# Fitting a helical minibinder to a bacterial EF-hand domain-containing protein

This site on a bacterial EF-hand domain-containing protein posed a mixed chemical problem. Aromatic and aliphatic side chains lay among lysines, arginines and acidic loop residues, so a binder had to cover nonpolar surface while accommodating charges of both signs.

The target sequence, possibly one domain of the full protein: MIDYTKFDVMFMDEVIASVDLKPEGSDKPYVINYIKGFNKQFSPDSEGYITKEELERWLKWRVFPSTRVNAKELLAKLGLNNYNRWAIVRKTHGVMADDEIWIRFKGETLKHRDVTLRKYLYYPEEA

The starting 64-residue minibinder: MTRYEKMVLGEIAFDAANRFARIMFLLLKLHGDRSREDREEYARASAARDVAVRIMDSLEKELQ

The predicted pose of the binder on its target:
Amino acid sequence: MIDYTKFDVMFMDEVIASVDLKPEGSDKPYVINYIKGFNKQFSPDSEGYITKEELERWLKWRVFPSTRVNAKELLAKLGLNNYNRWAIVRKTHGVMADDEIWIRFKGETLKHRDVTLRKYLYYPEEA
Amino acid sequence: MTRYEKMVLGEIAFDAANRFARIMFLLLKLHGDRSREDREEYARASAARDVAVRIMDSLEKELQ
Repeated sequence: MIDYTKFDVMFMDEVIASVDLKPEGSDKPYVINYIKGFNKQFSPDSEGYITKEELERWLKWRVFPSTRVNAKELLAKLGLNNYNRWAIVRKTHGVMADDEIWIRFKGETLKHRDVTLRKYLYYPEEA
Repeated sequence: MTRYEKMVLGEIAFDAANRFARIMFLLLKLHGDRSREDREEYARASAARDVAVRIMDSLEKELQ
């Protein structure tokens, strides 16, 4: 069973941060960083509570923007009716062509090779 | 600017935000206890990322 309230931020197959959106039912997300300072984009140095707004700000460059020319086509391919960054990231895992960062939800067994848009670049022996 | 040009500018700002965020990440990942020069470079990338996000937000509001 996949728990979408908890996820790891991944760099390839390395966990670089863990996020709990609702620790013990609270609506204050909690972050644990495994890379010193990573969470300065949206959280304290090693671990701590952050706001939902800070986390949602981070999503603004992890999913395609609502203003993209083909946004409606992309939503349809994902089986979505409306633009919602959380709904999109659950489908895309936040994967971008130009970096190695992605999101793995609790209960998922995915590896970077399963989600990357550039499999031939990163895993040529498996092509 | 036309509606189409605003949409394209939004995509440009999105790509810029992602690029500057990647620079910030790589500085943290590779440089652990950062030098003053690295901290200054991080700060510049962070400021540029913030400008890009503000552009995205403005265009999203204009285009509804």

All structures and outcomes here were computed rather than measured, with each swap judged by how a structure prediction model rated the interface. Every variant was made from, and compared with, the best design up to that point, called the parent sequence.

## 1. L28Q+D50A

Binder L28, in the first helix, only grazed the target loop from I35 to F38, while D50, in the second, formed a salt bridge with target R57. With L28Q+D50A, predicted binding was about the same, and neither swap was kept.

Q28 rested against target F38 and N39, and A50 had no stable partner. The binder also shifted, gaining contacts in some places and losing them in others, which may have evened out.

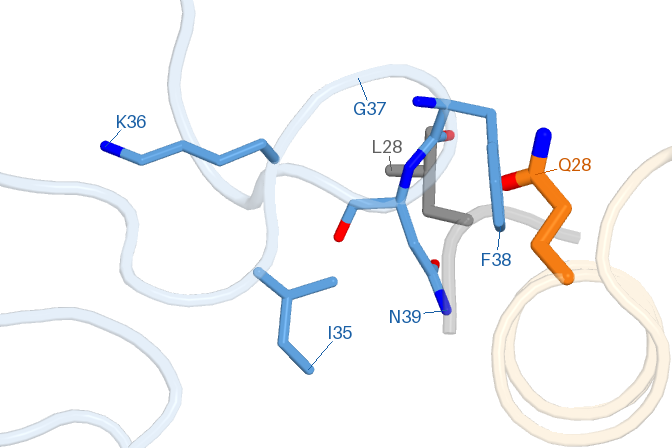
L28Q is shown with the old side chain in gray, the new one in orange and target I35 through N39 in blue. Here and below, any dashes link polar atoms that lie close in one sampled model; the text goes by what most predictions agree on, which may be fewer bonds.

## 2. E11D

E11D shortened a binder glutamate that lay against target R68 and hydrogen-bonded to the backbone of V69. The variant was predicted to bind more tightly and became the parent sequence.

D11 formed a salt bridge with target R68. Elsewhere, binder A17 met target W61, and binder R22 lost a hydrogen bond to the backbone of target D98. Aspartate carries the same charge on a shorter arm, so better placement of that charge was the likely benefit.

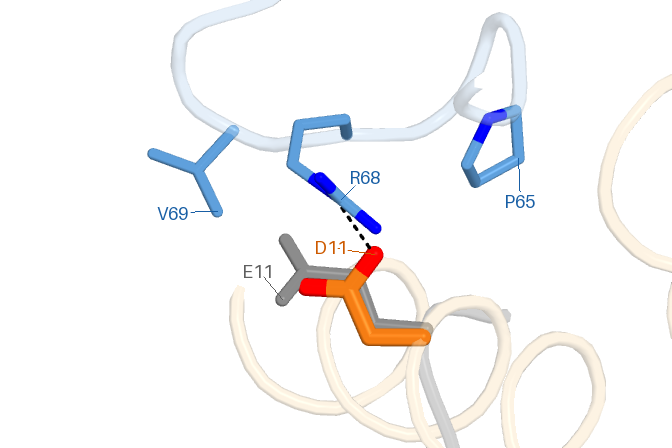
E11D is drawn beside target P65, R68 and V69.

## 3. F14K+F25W

F14K+F25W changed two binder phenylalanines. F14 sat among target K60, W61, V63, F64, P65 and M96, and F25 against target F11, I16, F38 and I101. The pair scored far below the parent sequence and was dropped.

The model could not place this binder reliably. A charge in one largely nonpolar patch, a bulkier ring in the other, or both could have been responsible.

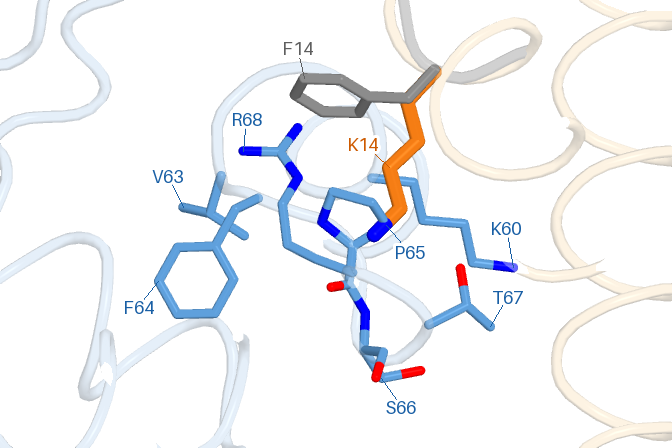
F14K is laid onto the parent's pose near target K60 and V63 through R68.

## 4. R49L+R54A

Two arginines in the binder's second helix were replaced in R49L+R54A. R49 touched target W61 and hydrogen-bonded to the Q41 backbone, close to the target's positive R57, whereas R54 had no lasting contact. Predicted binding improved, and both swaps were carried forward.

L49 still leaned on target W61, and binder N18 gained contact with target M96. Leucine plausibly preserved packing while relieving charge repulsion, although the helix-favoring alanine may also have contributed.

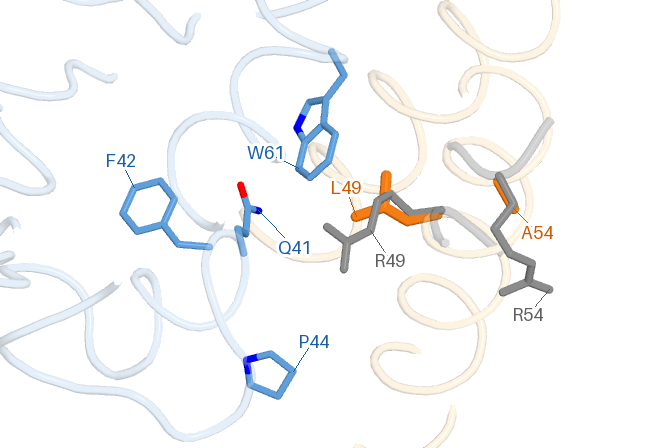
R49L+R54A appears with target Q41, F42, P44 and W61.

## 5. F14S

F14S removed the binder ring that lay against target K60, W61, V63, F64, P65 and M96. The variant scored about level with the parent sequence, which stayed in place.

S14 reached only target P65, and binder A17 lost its contact with target W61. The contacts did not explain why so much packing could be given up at no apparent cost.

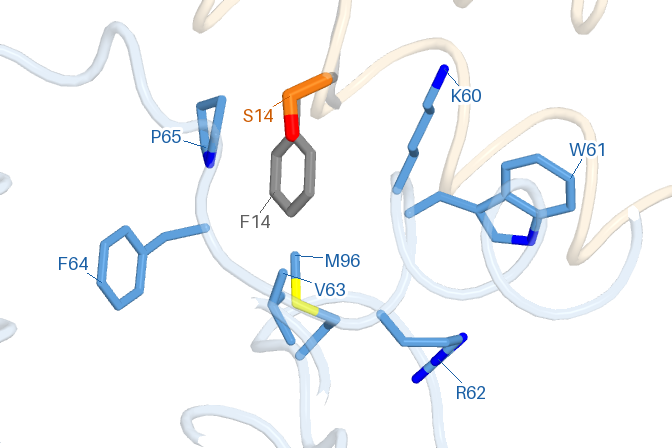
F14S is shown against target K60 through P65 and M96.

## 6. L28Y

Binder L28, still just brushing target I35 through F38, became a larger aromatic in L28Y. By the model, binding was about as likely as before, so leucine remained.

Y28 lay against target K36 and G37. Binder F25 gained contact with target I35, while binder N18 lost target M96. Extra contact along this loop seemed to be worth little.

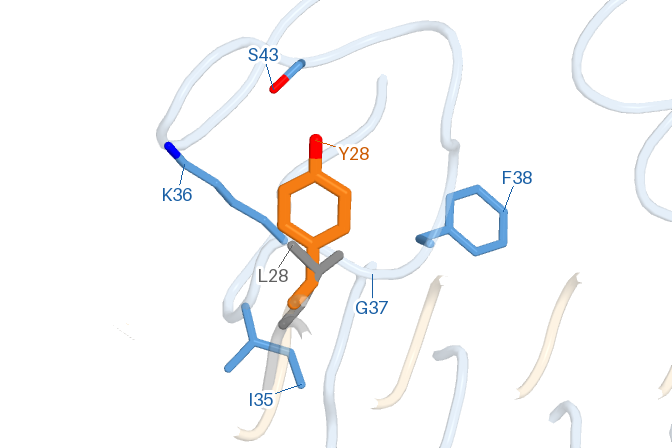
L28Y is drawn with target I35 through F38 and S43.

## 7. Y4S

Near the binder's N terminus, Y4S replaced a tyrosine that rested on target V69. Predicted affinity was essentially unchanged, and the swap was not retained.

S4 made no consistent contact with the target. The tyrosine's packing was probably peripheral, perhaps because binder M7 also covered target V69.

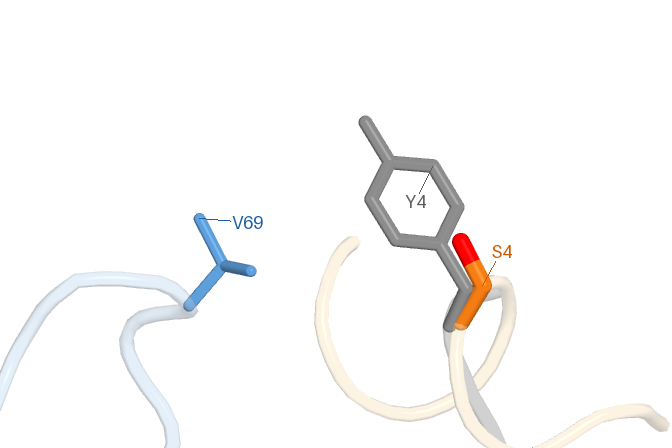
Y4S is shown next to target V69.

## 8. F14K+A21T

F14K+A21T altered binder F14, in the patch around target W61, P65 and M96, along with A21, which touched target W61 and made a backbone hydrogen bond to Q41. This variant was predicted to bind far worse and was discarded.

No dependable pose emerged. Since serine had been tolerated at position 14, losing the ring was an unlikely explanation by itself. Burying lysine's charge may have been costly, though threonine could also have crowded target W61.

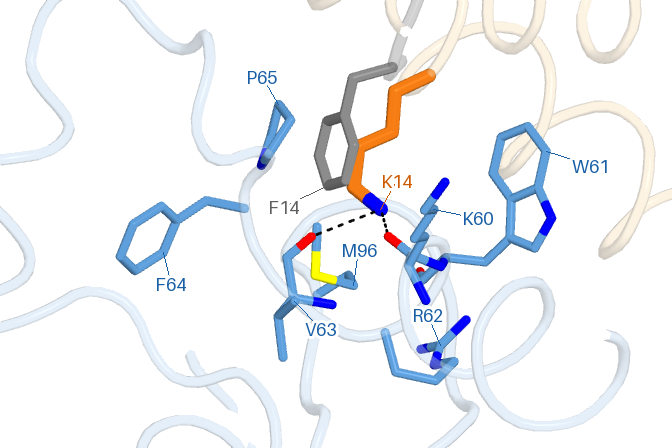
F14K appears among target K60 through P65 and M96.

## 9. M7V+F14D

In M7V+F14D, the binder methionine lying on target V69 was shortened, and the ring beside target W61, P65 and M96 became an acid. The model rated binding much less likely, leaving the parent sequence unchanged.

The binder's position was too uncertain to assign contacts. Stripping water from a carboxylate in a nonpolar patch is expensive, which could account for the result, but the effect of M7V was not separated out.

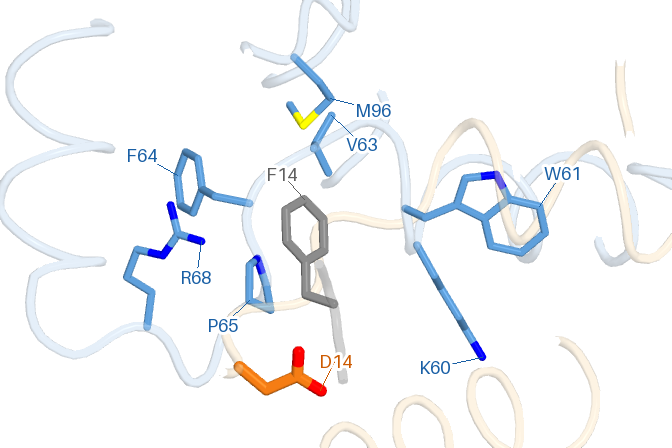
F14D is overlaid on the parent's pose, with target W61, P65 and M96 among its neighbors.

## 10. D33L+M56F

D33L+M56F combined a swap at binder D33, a loop residue without a regular target partner, with one at M56, which touched target K60 from the second helix. It scored above the parent sequence and took its place.

F56 spread across target K60, W61 and P65, while L33 had no steady contact. Binder D11 gained a hydrogen bond to the target V69 backbone, D15 a salt bridge with target R68, and L26 contact with target F11. Binder F14 gave up target K60, V63 and F64. Broader packing by the new ring was a plausible cause, but neither swap was tested alone.

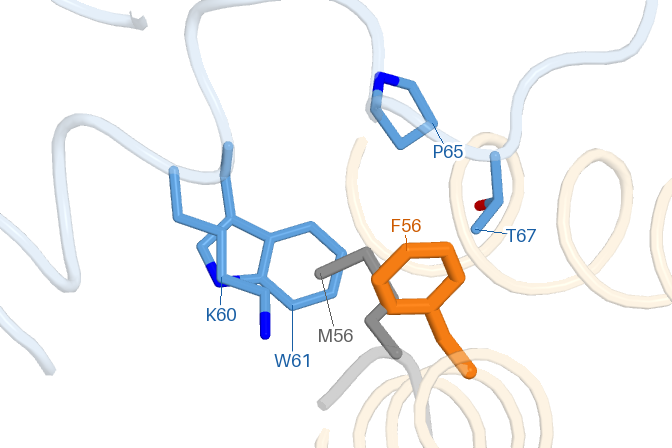
M56F is shown with target K60, W61, P65 and T67.

## 11. F25L+S46L

Binder F25 nestled among target F11, I16, I35, F38 and I101, and binder S46 hydrogen-bonded to target K40. F25L+S46L was predicted to bind much more weakly and was set aside.

The model settled on no trustworthy arrangement. Leucine may have underfilled the hydrophobic cluster at position 25, and at 46 its side chain could not supply serine's hydrogen bond. Either loss might have mattered.

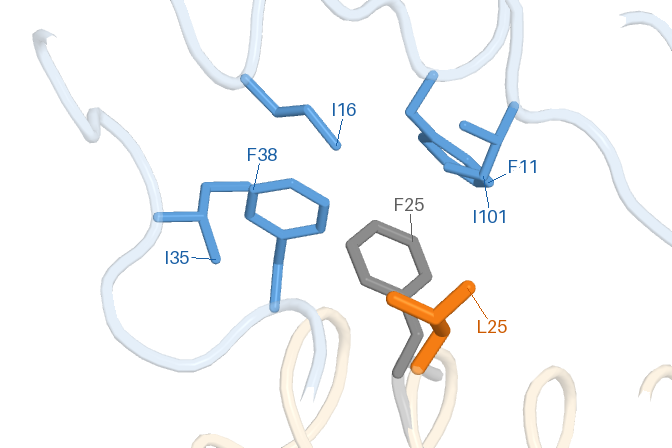
F25L is placed on the parent's pose amid target F11, I16, I35, F38 and I101.

## 12. L28V

L28V trimmed a binder leucine that by now rested on target I35 and G37. The swap made no appreciable difference to predicted binding and was not adopted.

V28 only skimmed target G37. Together with the glutamine and tyrosine variants, this suggested a permissive position at the edge of the interface.

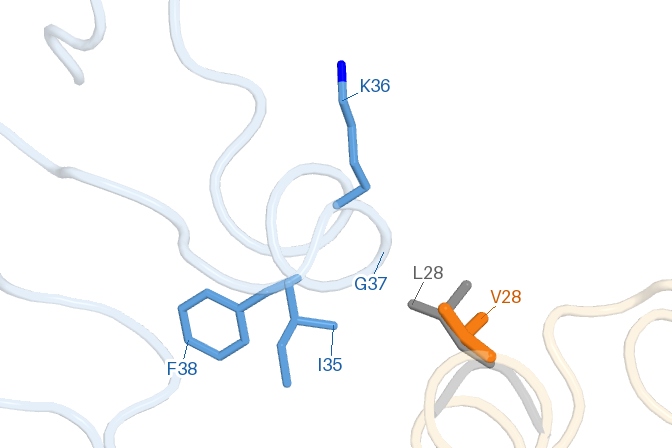
L28V is drawn alongside target I35 through F38.

## 13. R22E+Y42F

R22E+Y42F reversed the charge of binder R22, which touched target D99 and formed a salt bridge with E100, and removed the hydroxyl of binder Y42, which grazed target G37. The variant was predicted to bind worse, so both original residues stayed.

E22 still touched target D99 but now faced the like charge of E100, and F42 had no persistent contact. Repulsion from this acidic loop was the simplest reading, although Y42F could have shared in the loss.

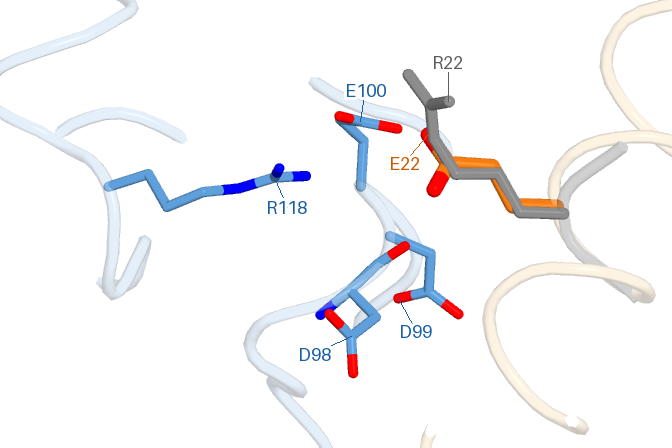
R22E appears with target D98, D99, E100 and R118.

## 14. F14I

F14I put an aliphatic side chain where the binder's ring met target W61, P65 and M96. It scored far below the parent sequence and went no further.

There was no reliable pose to inspect, but hydrophobicity alone was evidently insufficient. Isoleucine branches next to the backbone and may have crowded a space that small serine could fit. Serine, however, had been tried before binder F56 joined this patch.

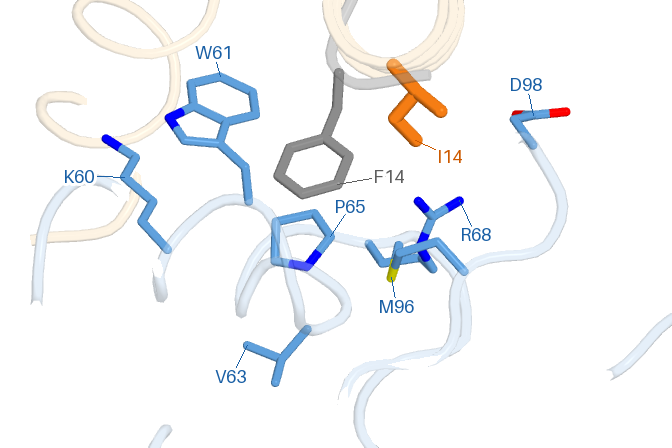
F14I is superimposed on the parent's pose near target residues including W61, P65 and M96.

## 15. D11R+F25L

Binder D11 lay against target R68 and hydrogen-bonded to the V69 backbone, while binder F25 occupied the cluster around target F11 and F38. D11R+F25L was far less likely to bind, by the model, and was rejected.

The predicted complex was too uncertain to read. Arginine could have been repelled by target R68, but F25L had already appeared in another steep decline, so the cause remained ambiguous.

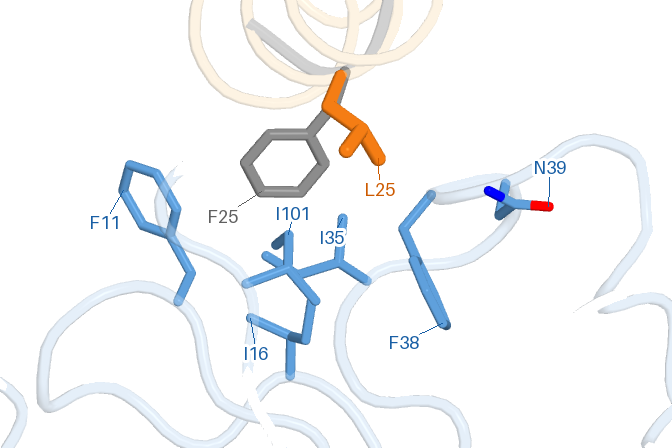
F25L is laid onto the parent's pose with target F11, I16, I35, F38, N39 and I101.

## 16. N18V+S46Q

N18V+S46Q replaced two small polar binder residues: N18, in light contact with target W61 and M96, and S46, hydrogen-bonded to target K40. Predicted binding was much weaker, and the parent sequence stood.

The model found no convincing placement, and the modest earlier contacts hardly explained so large a drop. Branched valine might have suited the helix poorly, or glutamine might have been too long for serine's place.

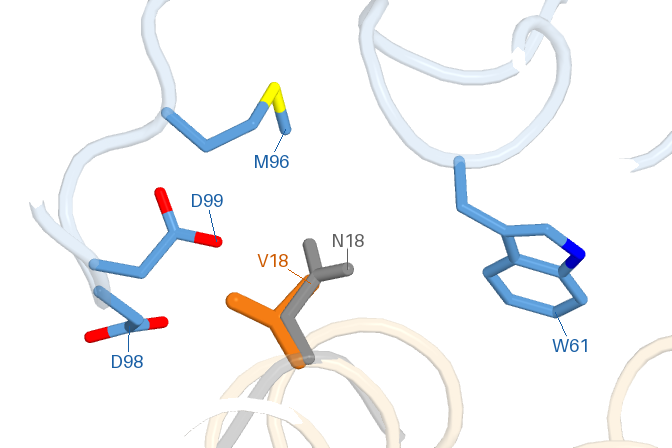
N18V is overlaid on the parent's pose beside target W61, M96, D98 and D99.

## 17. D11N

D11N neutralized the binder aspartate that touched target R68 and hydrogen-bonded to the V69 backbone, with little change in size. The variant was predicted to bind more weakly, and aspartate was retained.

N11 scarcely reached target R68, and the salt bridge from binder D15 to that arginine also disappeared. This single swap suggested that negative charge at position 11 helped hold the arginine against the helix.

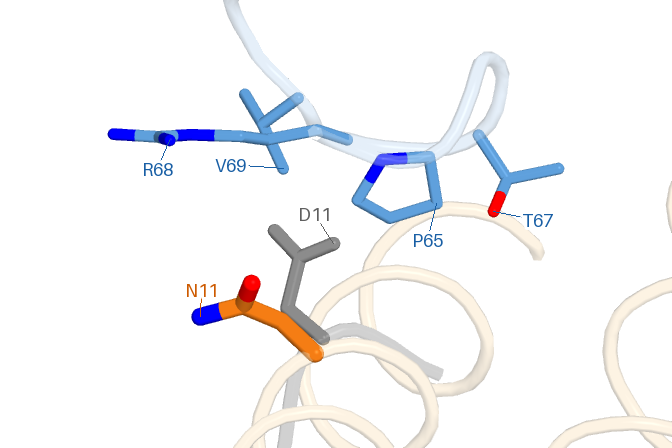
D11N is shown near target P65, T67, R68 and V69.

## What this target wants from a binder

The best design overall carried E11D+D33L+R49L+R54A+M56F. It was predicted to bind far better than the starting design, and its interface was modelled with confidence.

Its sequence: MTRYEKMVLGDIAFDAANRFARIMFLLLKLHGLRSREDREEYARASAALDVAVAIFDSLEKELQ

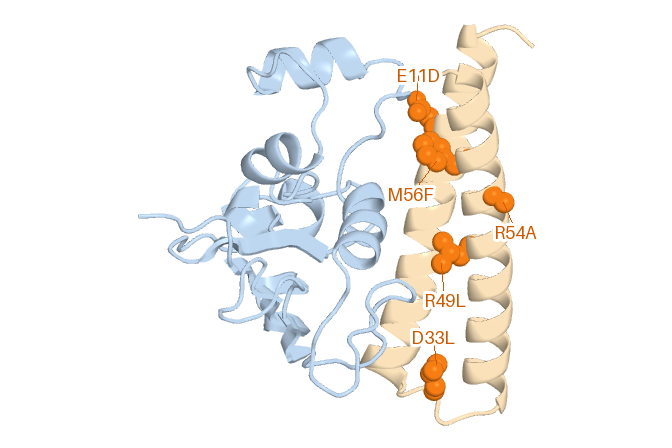
The final complex shows the target in pale blue and the binder in pale orange, with side chains that differ from the start as orange spheres.

The predictions favored aromatic rings over two nonpolar patches. Binder F25 covered target F11, I16, I35, F38 and I101, while binder F14 and F56 shared target W61 and P65. Support for the rings at 25 and 56 came only from paired swaps. Position 14 accepted serine in an earlier parent sequence, but isoleucine there, and every variant with a charge there, scored far lower.

Around those patches, the model preferred complementary charges. Beside target R68, aspartate at binder position 11 outranked both glutamate and asparagine. Binder D15 also paired with target R68, R22 with target E100, and D57 and E60 with target K60. Leucine at binder position 49, replacing an arginine near target R57, belonged to a favored pair.

Binder positions 4 and 28 tolerated the swaps tried. The predictions argued against placing like charges face to face, and for caution in resizing binder F25 or replacing the small polar N18 and S46.